The target is a type I restriction enzyme HsdR N-terminal domain-containing protein from Bacteroidota, possibly just one domain of it: MQELNLPPYPFKLRKRPNGSTEILDPVRNKYIILTPEEWVRQHFVHYLIKDCGLAAGRVAIEFSIEVNRMARRCDAVYFDQYGAPILIVECKRPSVKITQDTFDQIARYNLTLNVPYLAVTNGLEHYYCTLDHENKKYNFLKSLPKLE

The starting binder is an 87-residue minibinder: MSEEVIRNLEEHLDDMDLPPRLKDLLVRLARESGGDPLLYGFARGFDSGMDVDPILERLRERKAAAGPEAQAIYDEFFAEVERLRAQ

The predicted pose of the binder on its target:
């Protein structure tokens, strides 16, 4: 797998007899087929837990939220101590460039979710913003603040 | 109400070691609430042994705003949670 711009964590990998590789997802406690996007997702979730202080027990991976009567699958969601979602995470594989225009589209798409923070990553570049659902705007952050 | 949201919740609940009746009540509440994320937050906290009282308080507020059929399901849910905590 491609080297990312994230710390090297002690991932657990296993090879299947058919040649496919799987990665242990410690949040869901199961092995997942390893793809470039899954590599990004696992790295970024580990980063959030190990280096940003998020509680592993409040992370959901590949979680769906209803918006306008339609399902919206998020790559990861972090919940506050009261059970409400506070951070949406969107992961792309490393070959997908996250330009200002691409980020704007992702952020505006997520403004319909009443969740105050968004992170977008392709494993090489990481972007953060506040989401203001009521005023339909977002503001860039240089880093993720402490999340309670 | 999106059926995919309900199926996604069921998949996450199946990854947990929850009593079958509690899981059934959570799914029934999700159908009444359009997949309220608090239900997942509760399930995760309960399964991991976290203090779920803050989440239960918010769910009581959701019950107060719900119609009579949903309120009955909430009542079953709260009773089951208290039964399980007393074990």

The site includes the target's strand residues Lys30, Ala60, Phe63, Ser64, Glu66, Ala71 and Phe79, along with loop residues such as Val27, Gly57, Tyr82, Gly83 and Pro85. The binder meets it mainly through helices 1, 3 and 4. All structures here are computed, and every effect on binding is a judgment drawn from a predicted interface, not a measurement.

Each variant is built on the best design so far, called the working design, and compared with it. All changes are in the binder.

## Variant 1: H12N and P37A

Problem: His12, in helix 1, hydrogen-bonds to the backbone of target Ile61 and rests against Phe63. Pro37, in helix 3, lies against target Phe79 and Pro85. What do H12N and P37A do together?

Solution: The pair is expected to enhance affinity, and both changes enter the working design. Asn12 only grazes the target, while Ala37 contacts target Phe63 and Pro85. Elsewhere, binder Asp15 gains contact with target Arg28, and binder Ser2 loses target Met70. Alanine may let helix 3 settle more comfortably than proline does, but neither change can be credited alone.

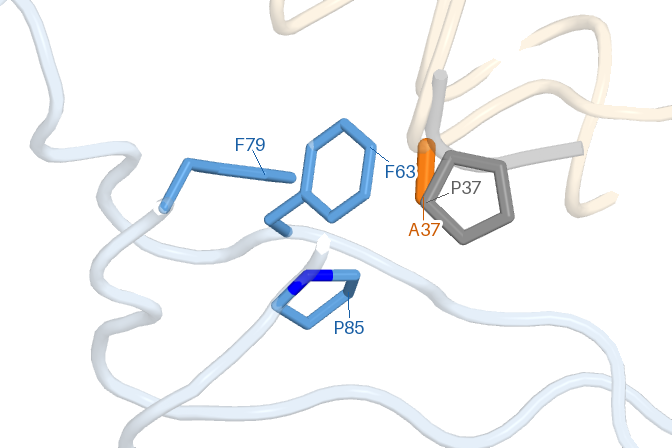
P37A beside target Phe63, Phe79 and Pro85, with the old side chain gray, the new one orange and target residues blue. Only one of the repeated predictions is pictured each time, with dashes for its possible hydrogen bonds; a bond that most other predictions lack is treated as absent in the text.

## Variant 2: S48A

Problem: Ser48, in helix 3, only brushes target Gly57. What follows when S48A removes its hydroxyl?

Solution: Affinity is expected to stay about the same, so Ser48 remains. Alanine is just as loosely associated with Gly57, suggesting that the hydroxyl adds little at this edge of the interface.

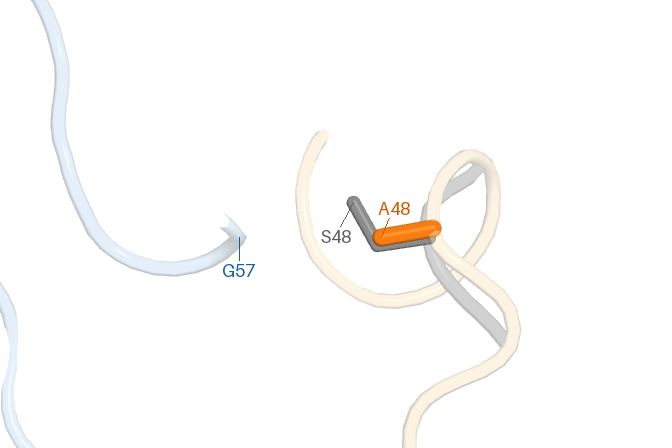
S48A near target Gly57.

## Variant 3: D15G and R58V

Problem: Asp15, in helix 1, touches target Arg28 and forms a salt bridge with Lys30. Binder Arg58, in helix 4, lies against target Tyr82 and hydrogen-bonds to its backbone. How does the design fare with D15G and R58V?

Solution: Little change in affinity is expected, and neither change is kept. Gly15 and Val58 make only faint contact with the target, while binder Tyr40 gains a hydrogen bond to the backbone of target Val59. That bond might offset the losses, though the contacts do not fully explain such tolerance.

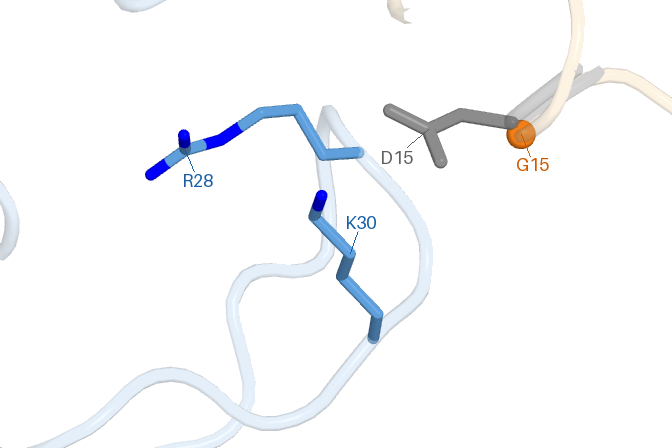
D15G beside target Arg28 and Lys30.

## Variant 4: Y40H

Problem: Tyr40, in helix 3, nestles against target Ala60, Phe63 and Phe79. What is the effect of a different ring, in Y40H?

Solution: This change is expected to reduce affinity sharply, and Tyr40 stays. The prediction no longer places the binder reliably, so new contacts cannot be read. Histidine is smaller and more polar than tyrosine, and probably covers this hydrophobic patch poorly.

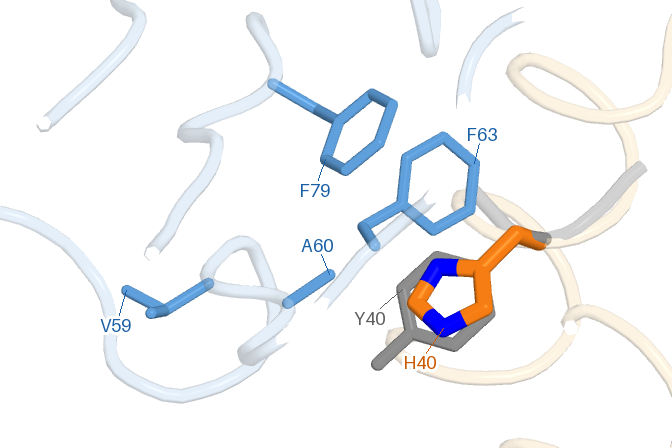
Y40H with target Val59, Ala60, Phe63 and Phe79.

## Variant 5: V5G and I55E

Problem: Val5, in helix 1, contacts target Glu66 and Ala71. Ile55, in helix 4, sits against target Tyr82 and Gly83. What comes of combining V5G and I55E?

Solution: The combination is expected to reduce affinity greatly and is set aside. No dependable binding arrangement emerges. Glycine removes a side chain and tends to loosen helices, while glutamate puts a charge where a nonpolar group meets the target. Either or both could be responsible.

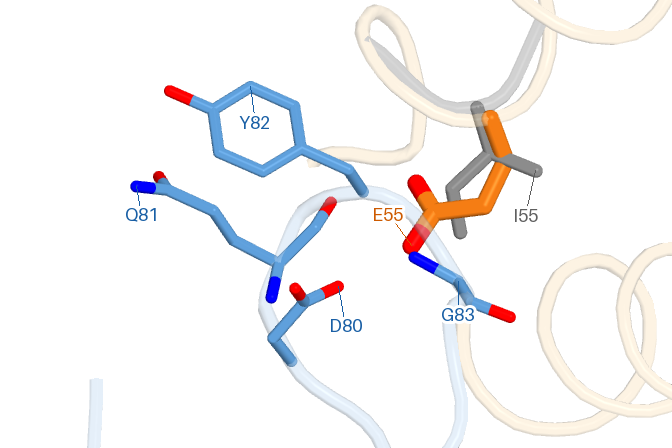
I55E, laid onto the earlier design's pose, with target Asp80, Gln81, Tyr82 and Gly83.

## Variant 6: Y40F and P54I

Problem: Tyr40 covers target Ala60, Phe63 and Phe79, and Pro54, in helix 4, touches target Tyr82. How does binding respond to Y40F with P54I?

Solution: Together they are expected to reduce affinity by a wide margin, so the working design stands. The binder's position becomes uncertain. Phenylalanine keeps the ring but lacks the hydroxyl, and isoleucine alters the shape facing Tyr82. The pairing leaves open whether phenylalanine alone would be tolerated.

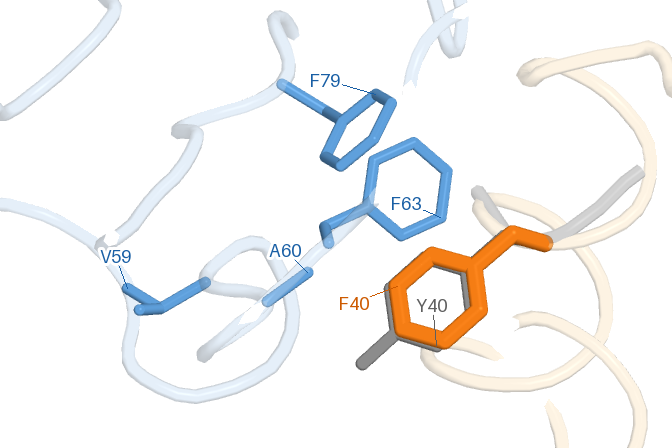
Y40F with target Val59, Ala60, Phe63 and Phe79.

## Variant 7: G41A

Problem: Gly41, in helix 3, has no consistent contact with the target. What does adding a methyl group through G41A do?

Solution: G41A is expected to enhance affinity substantially and joins the working design. Ala41 reaches target Phe79 and Gly83. Its methyl probably fills a small gap, extending the nonpolar surface next to binder Tyr40. Alanine also favors a helix more than glycine does, which may steady this face.

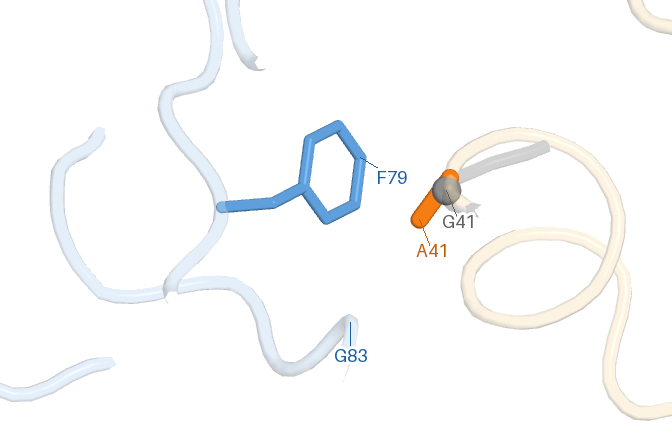
G41A beside target Phe79 and Gly83.

## Variant 8: V5A

Problem: Val5 leans on target Glu66 and Ala71. What happens when V5A shortens it?

Solution: The shorter side chain is expected to reduce affinity, and Val5 is retained. Ala5 hardly reaches either target residue, so valine's branched bulk seems to help seat helix 1. This also makes V5G a plausible contributor in variant 5, without clearing I55E.

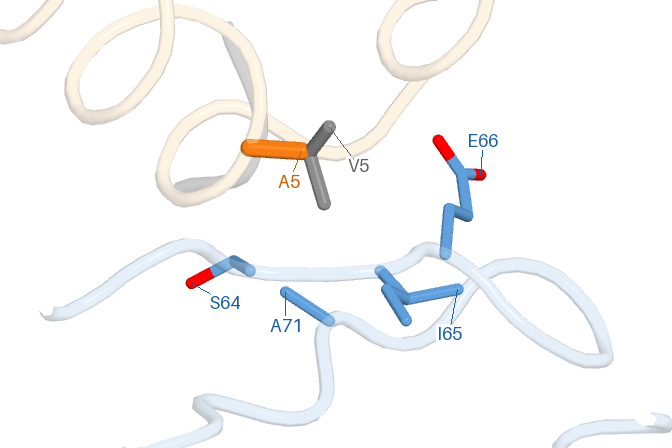
V5A with target Ser64, Ile65, Glu66 and Ala71.

## Variant 9: D36N

Problem: Asp36, in helix 3, skims the target strand from Phe63 to Glu66. What is the result of exchanging its acid for an amide in D36N?

Solution: The exchange is expected to enhance affinity and is carried forward. Asn36 hydrogen-bonds to the backbone of target Ser64, although binder Arg44 loses some close contact with target Val27. Unlike charged aspartate, asparagine can donate a hydrogen bond from its side chain. Removing a negative charge near target Glu66 may help too.

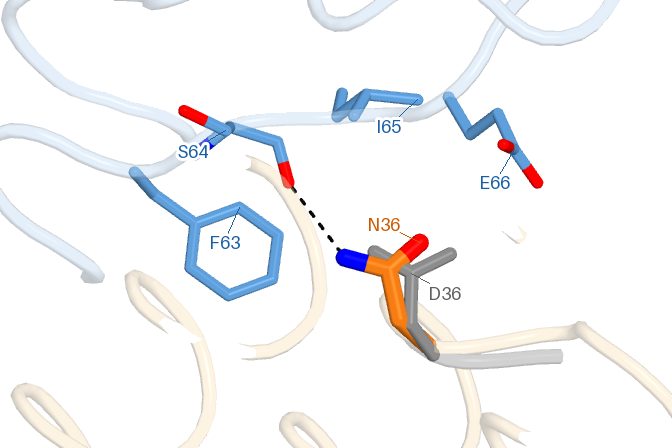
D36N beside target Phe63, Ser64, Ile65 and Glu66.

## Variant 10: R58S

Problem: Binder Arg58 runs along target Tyr82 and bonds to its backbone. How does the small, polar replacement in R58S fare?

Solution: It is expected to reduce affinity severely, and arginine stays. The model cannot settle on a trustworthy complex. Lost reach to Tyr82 may matter, but cannot be the whole explanation, since the short Val58 is tolerated in variant 3. That variant also carries D15G and lacks Ala41 and Asn36, so context may count.

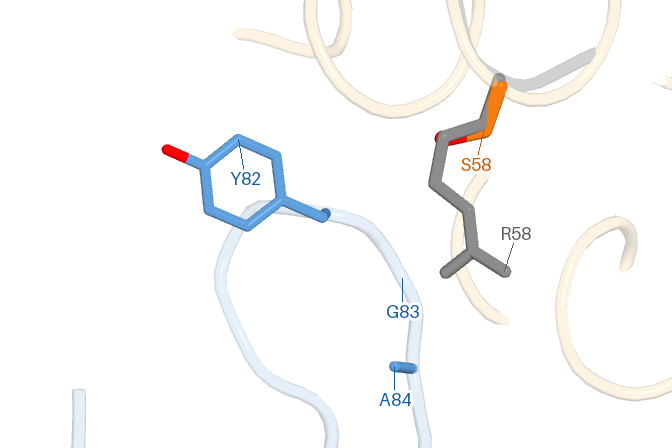
R58S, laid onto the earlier design's pose, with target Tyr82, Gly83 and Ala84.

## Variant 11: D15Q

Problem: Asp15 contacts target Arg28 and pairs its charge with Lys30. What does a longer, neutral side chain do in D15Q?

Solution: Here the change is expected to reduce affinity, so it is not adopted. Gln15 still touches both target residues, but the salt bridge is gone. An acid probably suits these basic neighbors better than an amide does. Still, variant 3 loses the same bridge without a net penalty, so glutamine's extra length may also matter.

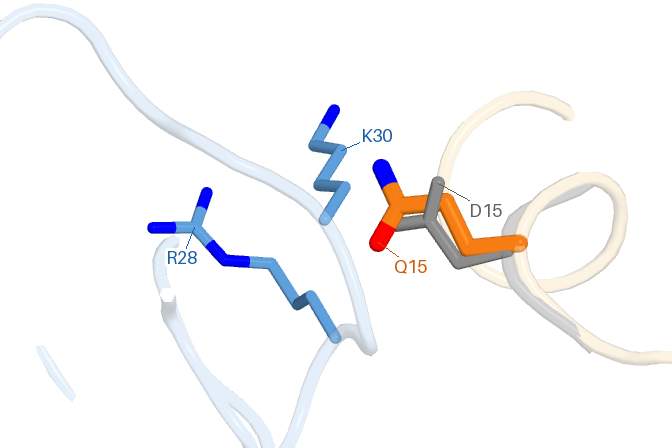
D15Q beside target Arg28 and Lys30.

## Variant 12: R44H

Problem: Arg44, in helix 3, hydrogen-bonds to the backbones of target Val27, Ala56 and Val59 and rests on Gly57. What does R44H mean for binding?

Solution: No appreciable shift in affinity is expected, and the working design keeps Arg44. His44 gives up the bond to Val27, preserves the bonds to Ala56 and Val59, and touches target Gly57 and Arg58. Hydrogen bonding to this stretch of backbone seems to matter more than arginine's full length or charge.

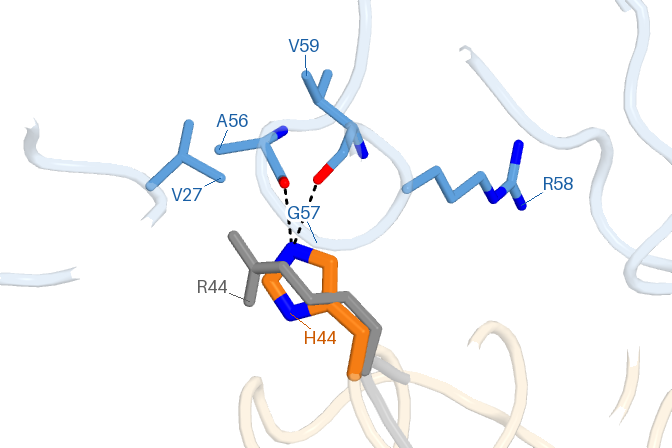
R44H with target Val27, Ala56, Gly57, Arg58 and Val59.

## Variant 13: Y40Q

Problem: The ring of Tyr40 meets target Ala60, Phe63 and Phe79. What happens with a flexible amide in its place, in Y40Q?

Solution: Y40Q is expected to reduce affinity markedly and is dropped. Gln40 retains only Phe63. Farther away, binder Met1 and Ser2 lose their hold on target Glu66, and binder Asp15 loses target Arg28. Together with Y40H, this suggests that tyrosine's broad ring helps position the whole binder.

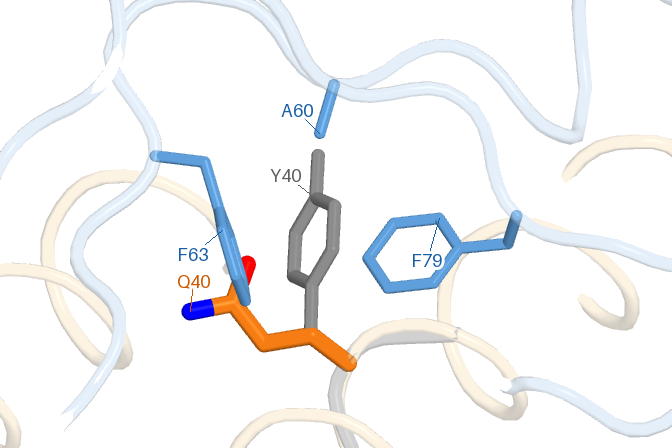
Y40Q with target Ala60, Phe63 and Phe79.

## Variant 14: D15E and R44V

Problem: Asp15 touches target Arg28 and bridges to Lys30, while Arg44 contacts target Gly57 and bonds to the backbones of Val27, Ala56 and Val59. What do D15E and R44V do jointly?

Solution: They are expected to reduce affinity, and neither is kept. Glu15 preserves aspartate's contacts, including the salt bridge. Val44 still touches Gly57 but makes none of the hydrogen bonds. Their loss is a likely cause, consistent with the tolerance for histidine, although a longer side chain at position 15 could also contribute.

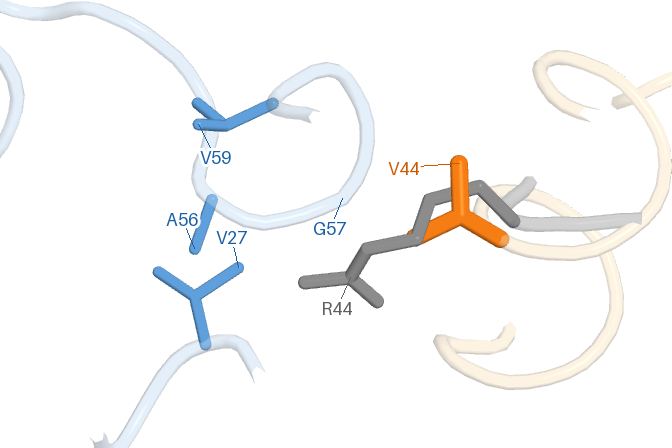
R44V with target Val27, Ala56, Gly57 and Val59.

## Variant 15: M50L

Problem: Met50, in a binder loop, lies against target Gly57 and Arg58. How does M50L compare?

Solution: The variant is expected to leave affinity essentially unchanged, so Met50 remains. Leu50 keeps the contact with Gly57 but not with target Arg58. Either nonpolar side chain appears adequate here.

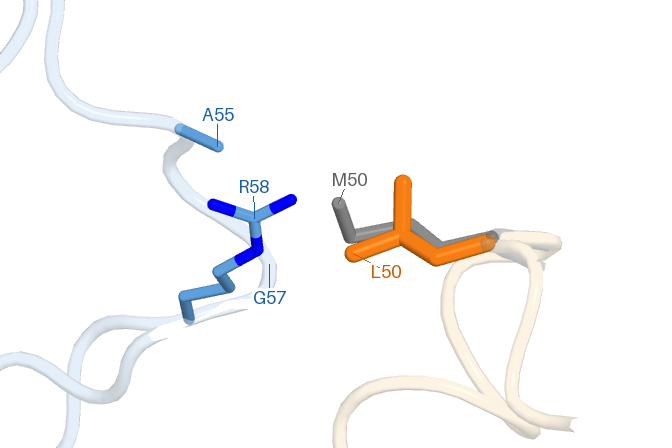
M50L near target Ala55, Gly57 and Arg58.

## Variant 16: R58M

Problem: Binder Arg58 offers target Tyr82 both surface contact and a hydrogen bond to its backbone. What follows from a long, uncharged side chain in R58M?

Solution: This change is expected to reduce affinity strongly and is not taken up. Met58 still lies against Tyr82 but loses the hydrogen bond, and binder Arg44 loses its bonds to target Ala56 and Val59. Arginine may help hold this side of the binder in register, though the contacts do not explain why valine is tolerated in variant 3.

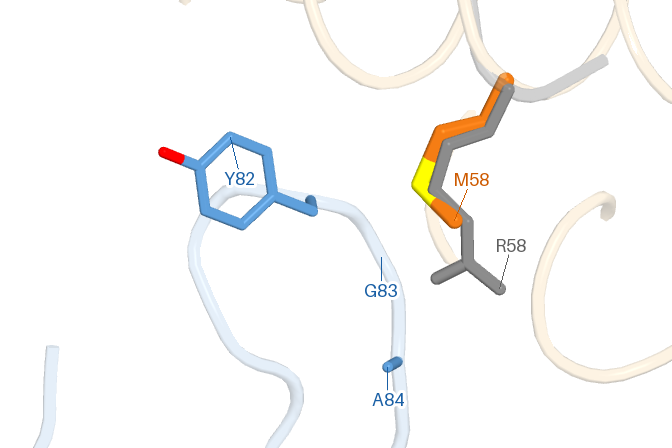
R58M with target Tyr82, Gly83 and Ala84.

## The resulting design

The best design overall is variant 9, which carries H12N, P37A, G41A and D36N: MSEEVIRNLEENLDDMDLPPRLKDLLVRLARESGGNALLYAFARGFDSGMDVDPILERLRERKAAAGPEAQAIYDEFFAEVERLRAQ

Its interface is predicted with confidence, and its affinity is expected to be far higher than that of the starting binder.

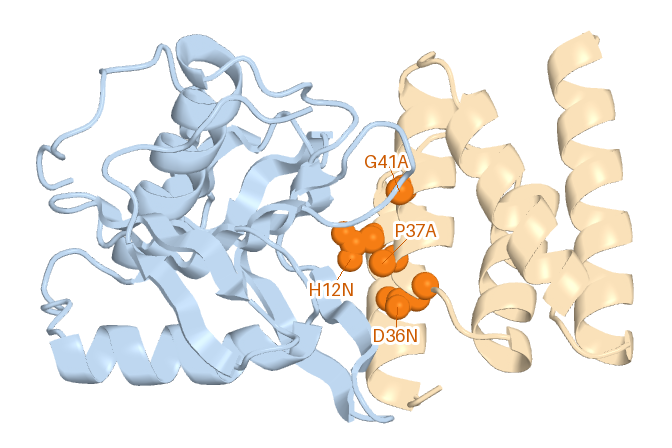
The whole final complex, with the target pale blue, the binder pale orange and side chains that differ from the start as orange spheres.

## What this target wants

The predictions favor a binder whose helix 3 covers the hydrophobic patch of target Ala60, Phe63 and Phe79, with tyrosine at position 40 and alanine at 41. Beside that core, they favor hydrogen bonds to the target backbone, from Asn36 to Ser64 and from arginine or histidine at 44 to Ala56 and Val59.

On the flanks, the preferred binder residues are Val5 against target Glu66 and Ala71, Asp15 by target Arg28 and Lys30, and Arg58 at target Tyr82, although Gly15 with Val58 is tolerated in an earlier design. Asn12 and Ala37 are supported only as a pair. Positions 48 and 50 accept the conservative changes tried, while Pro54 and Ile55 are safest kept, since neither is tested alone.

The predictions weigh against histidine or glutamine at 40, glycine at 41, aspartate at 36, a smaller side chain at 5, glutamine at 15, and serine or methionine at 58.